# An antibody Fv against a Eubacteriales sigma factor

The starting design is an antibody Fv that sits on a mostly helical face of a Eubacteriales sigma factor, chiefly through its heavy-chain loops. All structures and binding outcomes described here are computed, not measured.

Target: MGYSQSALVEGIKNKDVLAYEYMINKYTKTIYCLAYNILCQSLNREDIEECVSDVFLDAWVKINDFDQEKGNFRTWLLILTKCKALIYKRKKVLQMLLLSKD

Starting design: VH: QVKLVQSGAEVKKPGASVKVSCKASGYSLRHYAFAWVRQAPGQGLEWIGEINLYNGKTNYAQKFQGRATMTADTSTSTVYMELSSLRSEDTAVYYCARRLVVLPNLYVWGQGTTVTVSS VL: DIQMTQSPSSLSASVGDRVTITCQASQDISNELNWYQQKPGKAPKLLIYYASKLLSGVPSRFSGSGSGTDYTFTISSLQPEDIATYYCQQSDSYPWTFGGGTKVEIK

Structure prediction before any mutation:
């Protein structure tokens, strides 16, 4: 069963469990590829998978920030992914700096 | 396909342990928490506990603390509940149920596993 | 632990009747309340979550309401396929707890 973009966004706003699962199934590969491209030199696969999971949580929490009239949902998810991945990358850099100052 | 497939019926003696498995379809368990709920014959539903696979935390009802252990194998998409020091009052159908970590409702349930404890 | 007191423990009604089941929590649970249907020999099935939100695909004759400690589940027009035991369950605090169940029969 598929969702239109508007049906998917509305389902997420209404806390529809099936809409959230559809989003995960549809977009995980896309989001993982972007997160991997940003993080693969810094972090292992498990950390990247954690980042991907956080992106979907962010989308759920922040769905009311998405404006369907002004943008594409896939593009909005990729913006969230880039932001989250850079946070993960920054955490790793700080962790490395703290260890080197030991 | 939104089903949880549980291991088969068990017959145990008092003092033994039982380990029930619950296999989820799909690839990533990190979006989910899994609860275990039991039902003794003719009785209501009793929440045993949950394992949250987003953050790794477990929560057990006090009655089961120290006897119930919940684990997961992410490579096989399977969660487990082990109950030790079995007594006759542990005779029940044991259900696994799954929720999204973002929603506190158990919307997918396994078929149940009958555990019979008899001397 | 939050005690969930569900009433009645059983009821008998005619097809077409309005059926009302209540659930009282021992403390405020802030609408973190689910309703499940269980038919004999089957696993429970979620109908309503967050006190009043109907799961997609659940018939509109089912509804939930309430707040604080007092919650109500209603079947607006009882159908033969609604014969089941119904459970409330709070998800506000660990451990999660169920009400004692309400067995609904057709007379």
């Amino acid at each position: 069963m598929g969702y239109s973009q508007s049906a998917l966004v509305e389902g997420i706003k209404n806390k529809d469990v099936l809409a959230y699962e559809y989003m995960i199934n549809k977009y995980t590969k896309t989001i993982y590829c972007l997160a991997y491209n940003i993080l693969c030199q810094s972090l292992n696969r498990e950390d990247i998978e954690e980042c991907v999971s956080d992106v979907f949580l962010d989308a759920w929490v922040k769905i009311n920030d998405f404006d369907q009239e002004k943008g594409n949902f896939r593009t909005w998810l990729l913006i969230l992914t880039k932001c989250k991945a850079l946070i993960y990358k920054r955490k790793k850099v700080l962790q490395m700096l703290l260890l080197s100052k030991d | 396909q939104v089903k949880l497939v549980q291991s088969g019926a068990e017959v145990k003696k008092p003092g033994a342990s039982v380990k029930v498995s619950c296999k989820a379809s799909g690839y990533s368990l990190r979006h989910y928490a899994f609860a275990w709920v039991r039902q003794a014959p003719g009785q209501g539903l009793e929440w045993i506990g949950e394992i949250n696979l987003y953050n790794g935390k477990t929560n057990y009802a006090q009655k089961f603390q120290g006897r119930a252990t919940m684990t997961a194998d992410t490579s096989t998409s399977t969660v487990y509940m082990e109950l030790s020091s079995l007594r006759s009052e542990d005779t029940a159908v044991y259900y696994c149920a799954r929720r999204l970590v973002v929603l506190p409702n158990l919307y997918v349930w396994g078929q149940g596993t009958t555990v019979t404890v008899s001397s | 632990d939050i005690q969930m007191t569900q009433s009645p423990s059983s009821l008998s009604a005619s097809v077409g009747d309005r059926v009302t089941i209540t659930c009282q929590a021992s403390q405020d649970i802030s609408n973190e309340l689910n309703w499940y249907q269980q038919k004999p020999g089957k696993a429970p099935k979620l109908l309503i979550y967050y006190a009043s939100k109907l799961l997609s695909g659940v018939p509109s004759r089912f509804s939930g309401s309430g707040s604080g400690t007092d919650y109500t589940f209603t079947i607006s027009s009882l159908q033969p396929e609604d014969i089941a035991t119904y459970y409330c369950q709070q998800s506000d605090s660990y451990p999660w707890t169920f009400g004692g169940g309400t067995k609904v029969e057709i007379k």

Binder residues are marked HC (heavy chain) or LC (light chain) and numbered sequentially along each chain; unmarked residues are the target's. CDR-H3 covers a largely hydrophobic patch comprising Val17, Leu18, Tyr20, Leu57 and Trp60, beside the acidic Glu21. CDR-H1 and CDR-H2 meet the helix bearing Ser53, and the light chain reaches Lys15. Each design is made from, and compared with, the best so far: the incumbent.

## CDR-H3 and its flanks

HC Arg98→Asn replaces a residue that forms a salt bridge with Glu21. Its predicted affinity trails that of the incumbent. No reliable pose emerges, but a short, neutral asparagine presumably gives up the charge pairing without compensation.

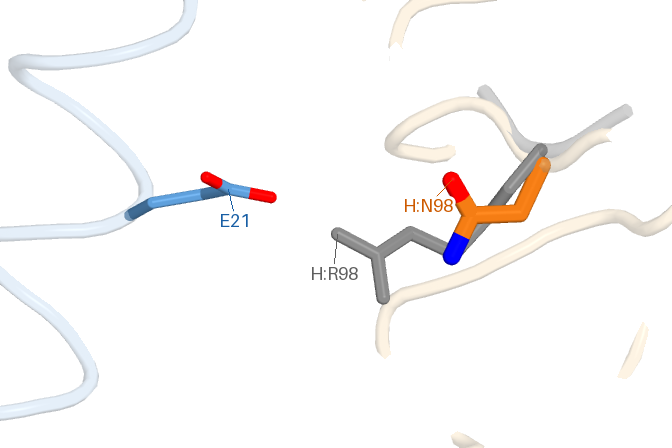
HC Arg98→Asn beside Glu21, with the old side chain gray, the new one orange and target residues blue. These views use one predicted model apiece and draw its polar contacts as dashes; a bond that most other predictions lack is treated as absent in the text.

HC Leu103→Pro + HC Tyr107→His alters a leucine resting against Lys15, Val17 and Trp60 and a tyrosine covering Val17 and Leu18. The modelled grip loosens greatly. The pose is uncertain; proline may distort the loop, or histidine may cover the hydrophobic surface poorly.

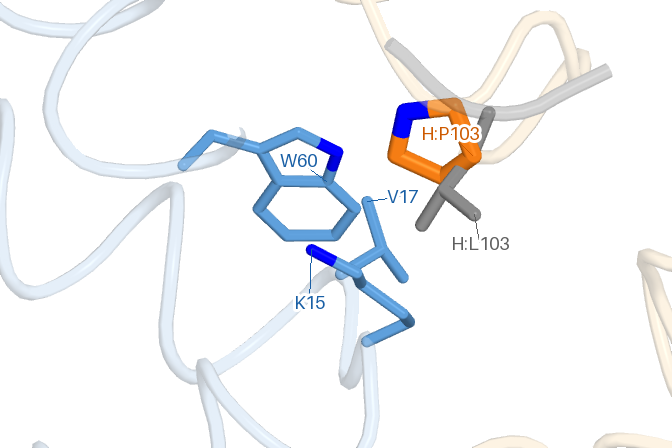
HC Leu103→Pro with Lys15, Val17 and Trp60.

HC Arg30→Ser + LC Lys53→Asp changes an arginine lying along Glu49, Glu50 and Ser53 and a lysine grazing Asn14. In brief, the prediction is much worse. The new contacts cannot be placed, though both replacements remove positive charge, which plausibly matters near an acidic face.

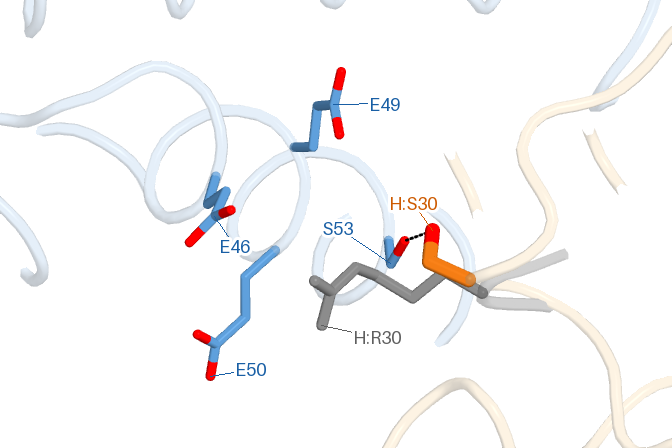
HC Arg30→Ser with Glu46, Glu49, Glu50 and Ser53.

HC Arg30→Lys + HC Leu100→Met exchanges the same arginine and a leucine nestled against Val17, Tyr20 and Glu21. The computed binding verdict is strongly unfavorable, with no dependable pose. Since charge is conserved, side-chain shape at either position may be responsible.

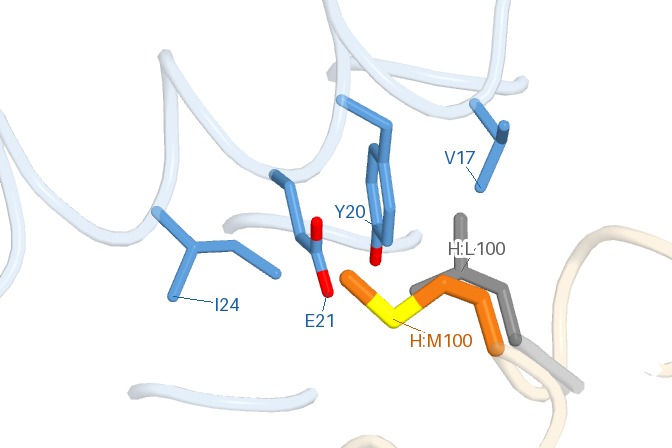
HC Leu100→Met with Val17, Tyr20, Glu21 and Ile24.

HC Leu100→Arg changes that leucine alone. The design is predicted to be highly detrimental, and its placement is unresolved. Although Glu21 offers an opposite charge, burying arginine against Val17 and Tyr20 probably costs more than pairing returns.

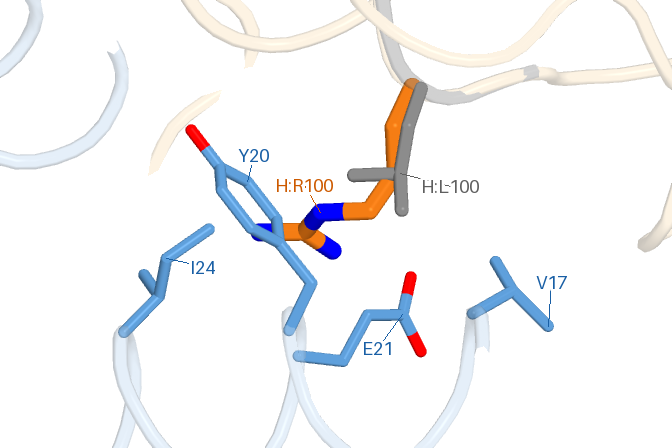
HC Leu100→Arg, laid onto the incumbent's pose, with Val17, Tyr20, Glu21 and Ile24.

HC Val102→Leu lengthens a side chain that touches Tyr20, Leu57 and Trp60. The predicted outcome is a loss of affinity. Leucine keeps Leu57 and Trp60 but loses Tyr20, suggesting that the extra bulk fits awkwardly.

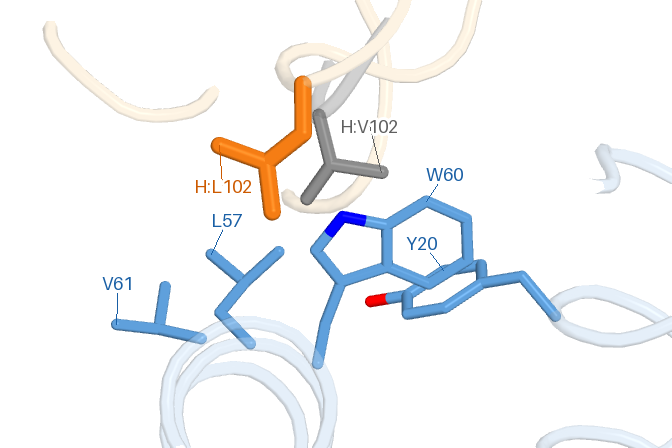
HC Val102→Leu with Tyr20, Leu57, Trp60 and Val61.

## The light chain at the Lys15 loop

LC Tyr49→Gln replaces a framework residue hydrogen-bonded to the Lys15 backbone. Its expected affinity roughly equals that of the incumbent, which stays. Glutamine makes the same bond, so the ring appears dispensable here.

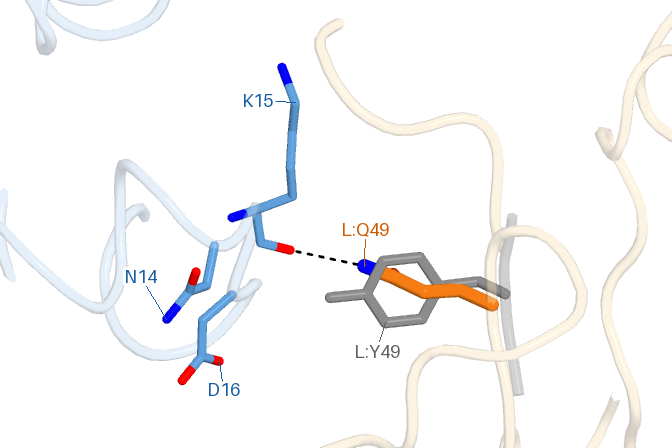
LC Tyr49→Gln with Asn14, Lys15 and Asp16.

LC Tyr49→Arg + LC Ser56→Asn changes that tyrosine and a serine just brushing Leu18. The modelled grip neither tightens nor loosens appreciably. Arginine bonds to the backbones of Asn14 and Lys15 and leans on Lys15, while asparagine skims Asp16 and Leu18. These peripheral contacts may merely repay the cost of displacing water. The starting design remains the incumbent.

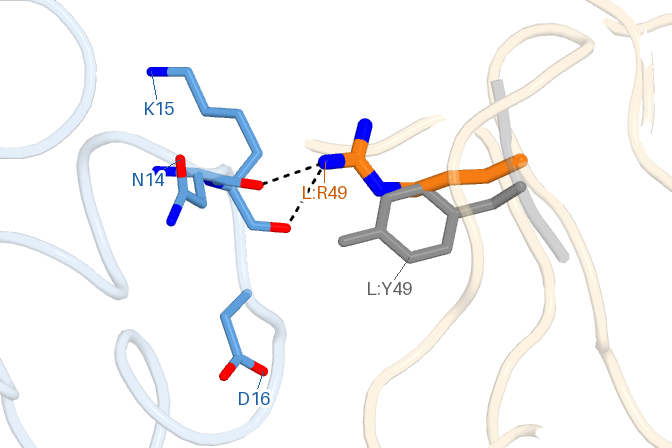
LC Tyr49→Arg with Asn14, Lys15 and Asp16.

## The heavy chain across the helices

HC Tyr32→Trp + HC Tyr54→Phe replaces tyrosines that hydrogen-bond to Glu21 and Asp54 respectively; the second also touches Ser53. Put briefly, the prediction is far worse. No pose is trustworthy, but the missing hydroxyls or tryptophan's bulk could account for the drop.

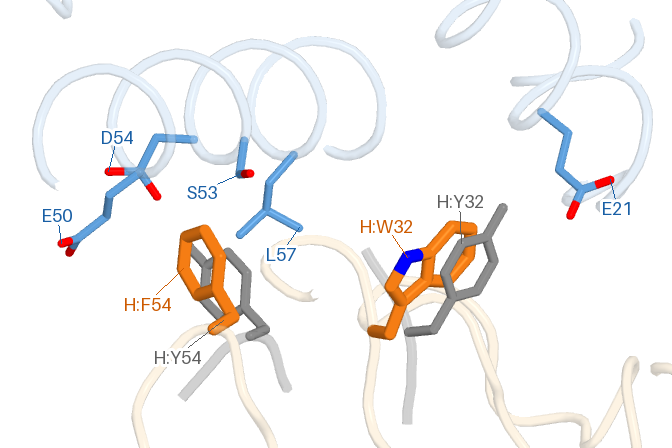
HC Tyr32→Trp + HC Tyr54→Phe with Glu21, Glu50, Ser53, Asp54 and Leu57.

HC Leu100→Phe + HC Val102→Phe puts rings where leucine meets Val17, Tyr20 and Glu21 and valine meets Tyr20, Leu57 and Trp60. For this pair, the computed verdict is very unfavorable. The geometry is unsettled; one ring, or both together, may crowd Tyr20.

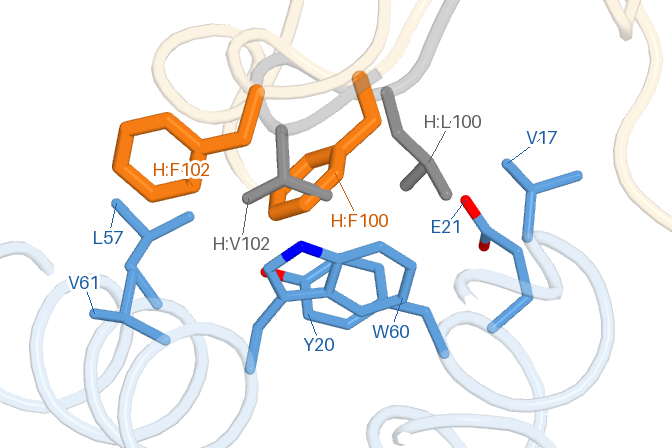
HC Leu100→Phe + HC Val102→Phe with Val17, Tyr20, Glu21, Leu57 and Trp60.

HC Val102→Asn swaps the same valine for a small polar residue. It is predicted to be beneficial, and this design becomes the incumbent. Asparagine retains Tyr20, Leu57 and Trp60. Elsewhere, HC Tyr54 settles against Asp54, and LC Tyr49 loses its bond to Lys15. A compact amide may suit the polar edges of the aromatic side chains, though the contacts do not clearly explain the gain.

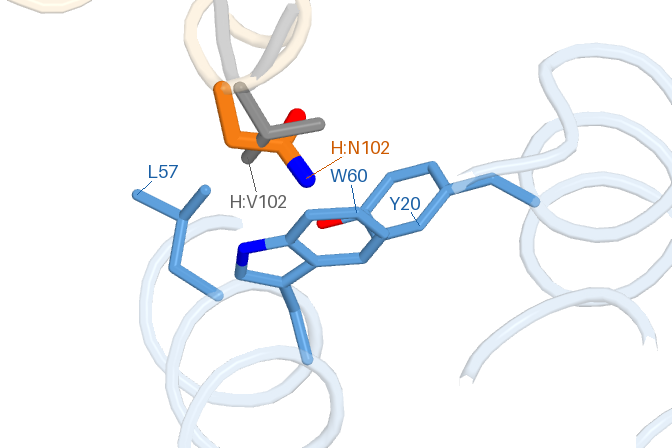
HC Val102→Asn with Tyr20, Leu57 and Trp60.

## Both chains around Val17

LC Tyr49→Phe + LC Leu55→His alters a tyrosine now resting on Lys15 and a leucine at the fringe of Asp16 and Val17. A loss of affinity is predicted. Phenylalanine keeps Lys15, and histidine only grazes Val17. HC Tyr27 and HC Tyr107 gain contacts with Glu21, while HC Tyr54 loses its packing against Asp54. These mixed shifts leave the cause unclear, though histidine may be too polar here.

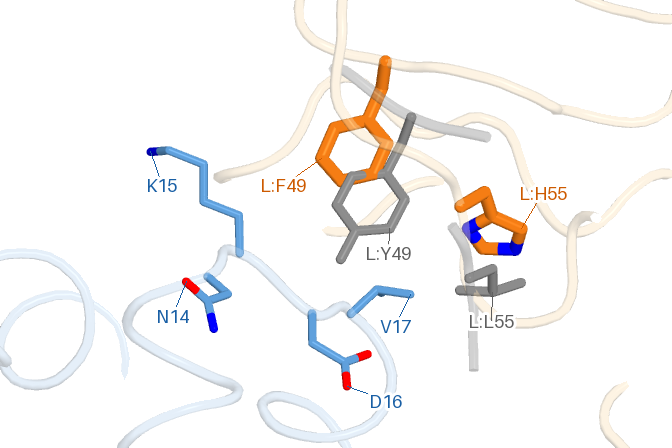
LC Tyr49→Phe + LC Leu55→His with Asn14, Lys15, Asp16 and Val17.

HC Leu100→Phe + HC Leu103→Ile changes two leucines on Val17, the first also touching Tyr20 and Glu21, the second Lys15 and Trp60. The predicted affinity exceeds that of the incumbent, and both replacements carry forward. Phenylalanine additionally reaches Ile24, and isoleucine trades Lys15 for Tyr20. Hydrogen bonds form from HC Asn102 to Tyr20 and from LC Tyr49 to Asn14, and HC Arg30 gains a salt bridge with Glu50, while HC Tyr32 loses its bond to Glu21. Fuller hydrophobic packing probably helps, although neither replacement can be credited alone. The ring's fit here suggests that HC Phe102 was the liability in the double-phenylalanine design.

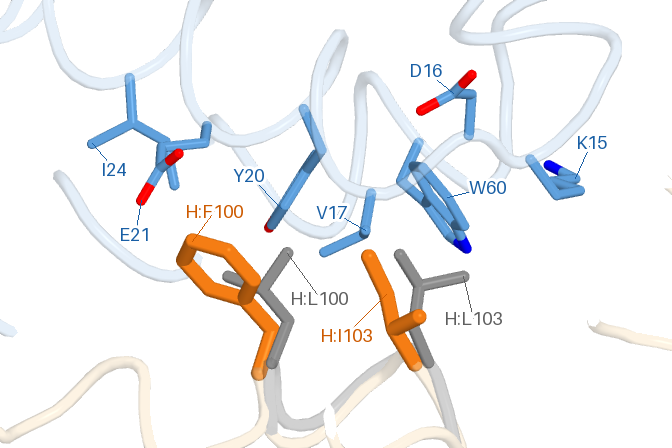
HC Leu100→Phe + HC Leu103→Ile with Lys15, Val17, Tyr20, Glu21, Ile24 and Trp60.

HC Arg98→Gln + LC Leu55→Phe replaces the arginine paired with Glu21 and a leucine now lying against Leu18. The modelled grip tightens, making this the incumbent. Glutamine has no persistent target contact, while phenylalanine covers Val17 and Leu18. HC Arg30 loses its salt bridge, and LC Tyr49 gives up a bond to Asn14 and contact with Asp16. Added hydrophobic burial plausibly outweighs these losses, but the two replacements' contributions cannot be separated.

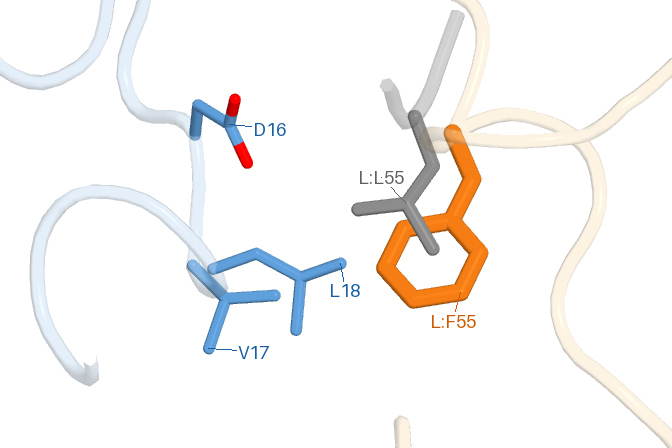
LC Leu55→Phe with Asp16, Val17 and Leu18.

HC Tyr107→Ser + LC Tyr50→Trp changes one tyrosine that covers Val17 and Leu18 and now bonds to Glu21, and another that scarcely reaches Lys15. In short, the prediction is much worse. Without a credible pose, either stripping the heavy-chain ring from the patch or crowding the Lys15 loop could be the cause.

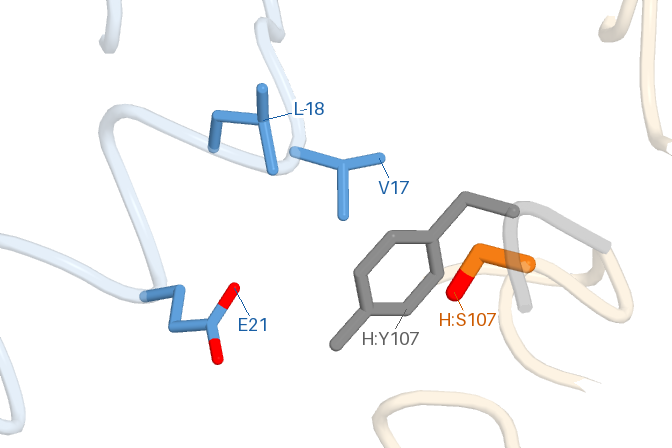
HC Tyr107→Ser with Val17, Leu18 and Glu21.

HC Ile103→Tyr + HC Tyr107→Phe enlarges the residue on Val17, Tyr20 and Trp60 and removes the hydroxyl from the tyrosine bonded to Glu21. The computed binding verdict is sharply unfavorable. The new tyrosine adds Lys15, Asp16 and a hydrogen bond to Trp60, and HC Val101 reaches Leu57, but phenylalanine retains only Val17. HC Asn102 and LC Lys53 lose their bonds to Tyr20 and Asn14 respectively, and HC Arg30 leaves Ser53. The added contacts apparently cannot offset those disrupted.

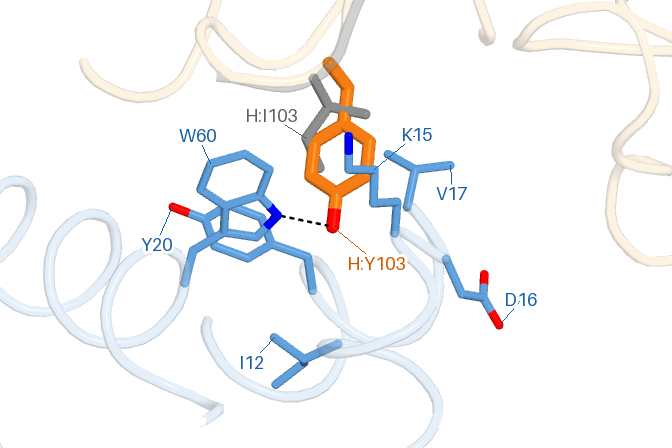
HC Ile103→Tyr with Ile12, Lys15, Asp16, Val17, Tyr20 and Trp60.

## The interface as a whole

The best design carries HC Arg98→Gln + HC Leu100→Phe + HC Val102→Asn + HC Leu103→Ile + LC Leu55→Phe. It is predicted to bind far better than the starting design, with a confidently modelled interface.

Final design: VH: QVKLVQSGAEVKKPGASVKVSCKASGYSLRHYAFAWVRQAPGQGLEWIGEINLYNGKTNYAQKFQGRATMTADTSTSTVYMELSSLRSEDTAVYYCAQRFVNIPNLYVWGQGTTVTVSS VL: DIQMTQSPSSLSASVGDRVTITCQASQDISNELNWYQQKPGKAPKLLIYYASKLFSGVPSRFSGSGSGTDYTFTISSLQPEDIATYYCQQSDSYPWTFGGGTKVEIK

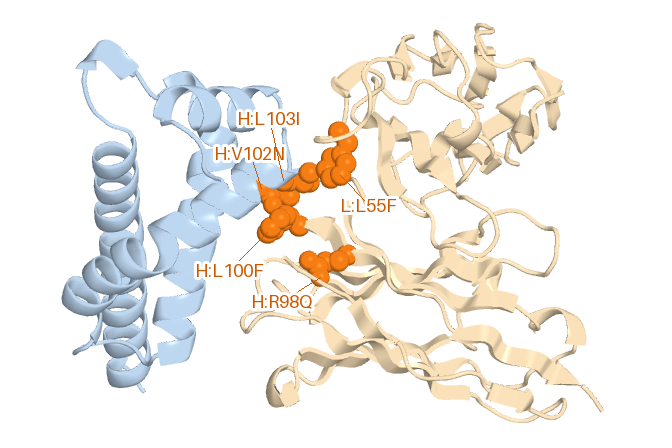
The final complex, with the target pale blue, the binder pale orange and the replaced side chains as orange spheres.

The predictions favor close hydrophobic coverage of Val17, Leu18, Tyr20 and Trp60, supplied together by aromatic HC Phe100 and LC Phe55, branched HC Ile103, and HC Tyr107, which also bonds to Glu21. At HC 102 they prefer a compact amide to valine or leucine. Around this core, the best design keeps HC Arg30 against Glu50, HC His31 against Ile24 and Ser53, and HC Tyr54 bonded to Asp54. LC 49 tolerates other hydrogen-bond donors, and the Glu21 salt bridge can be spared in at least one setting.

They disfavor arginine at HC 100 and extra bulk at HC 102. Less certainly, because the evidence comes from paired replacements, they also warn against proline or tyrosine at HC 103, removing peripheral positive charge, and replacing the heavy-chain tyrosines that face the target's acidic residues.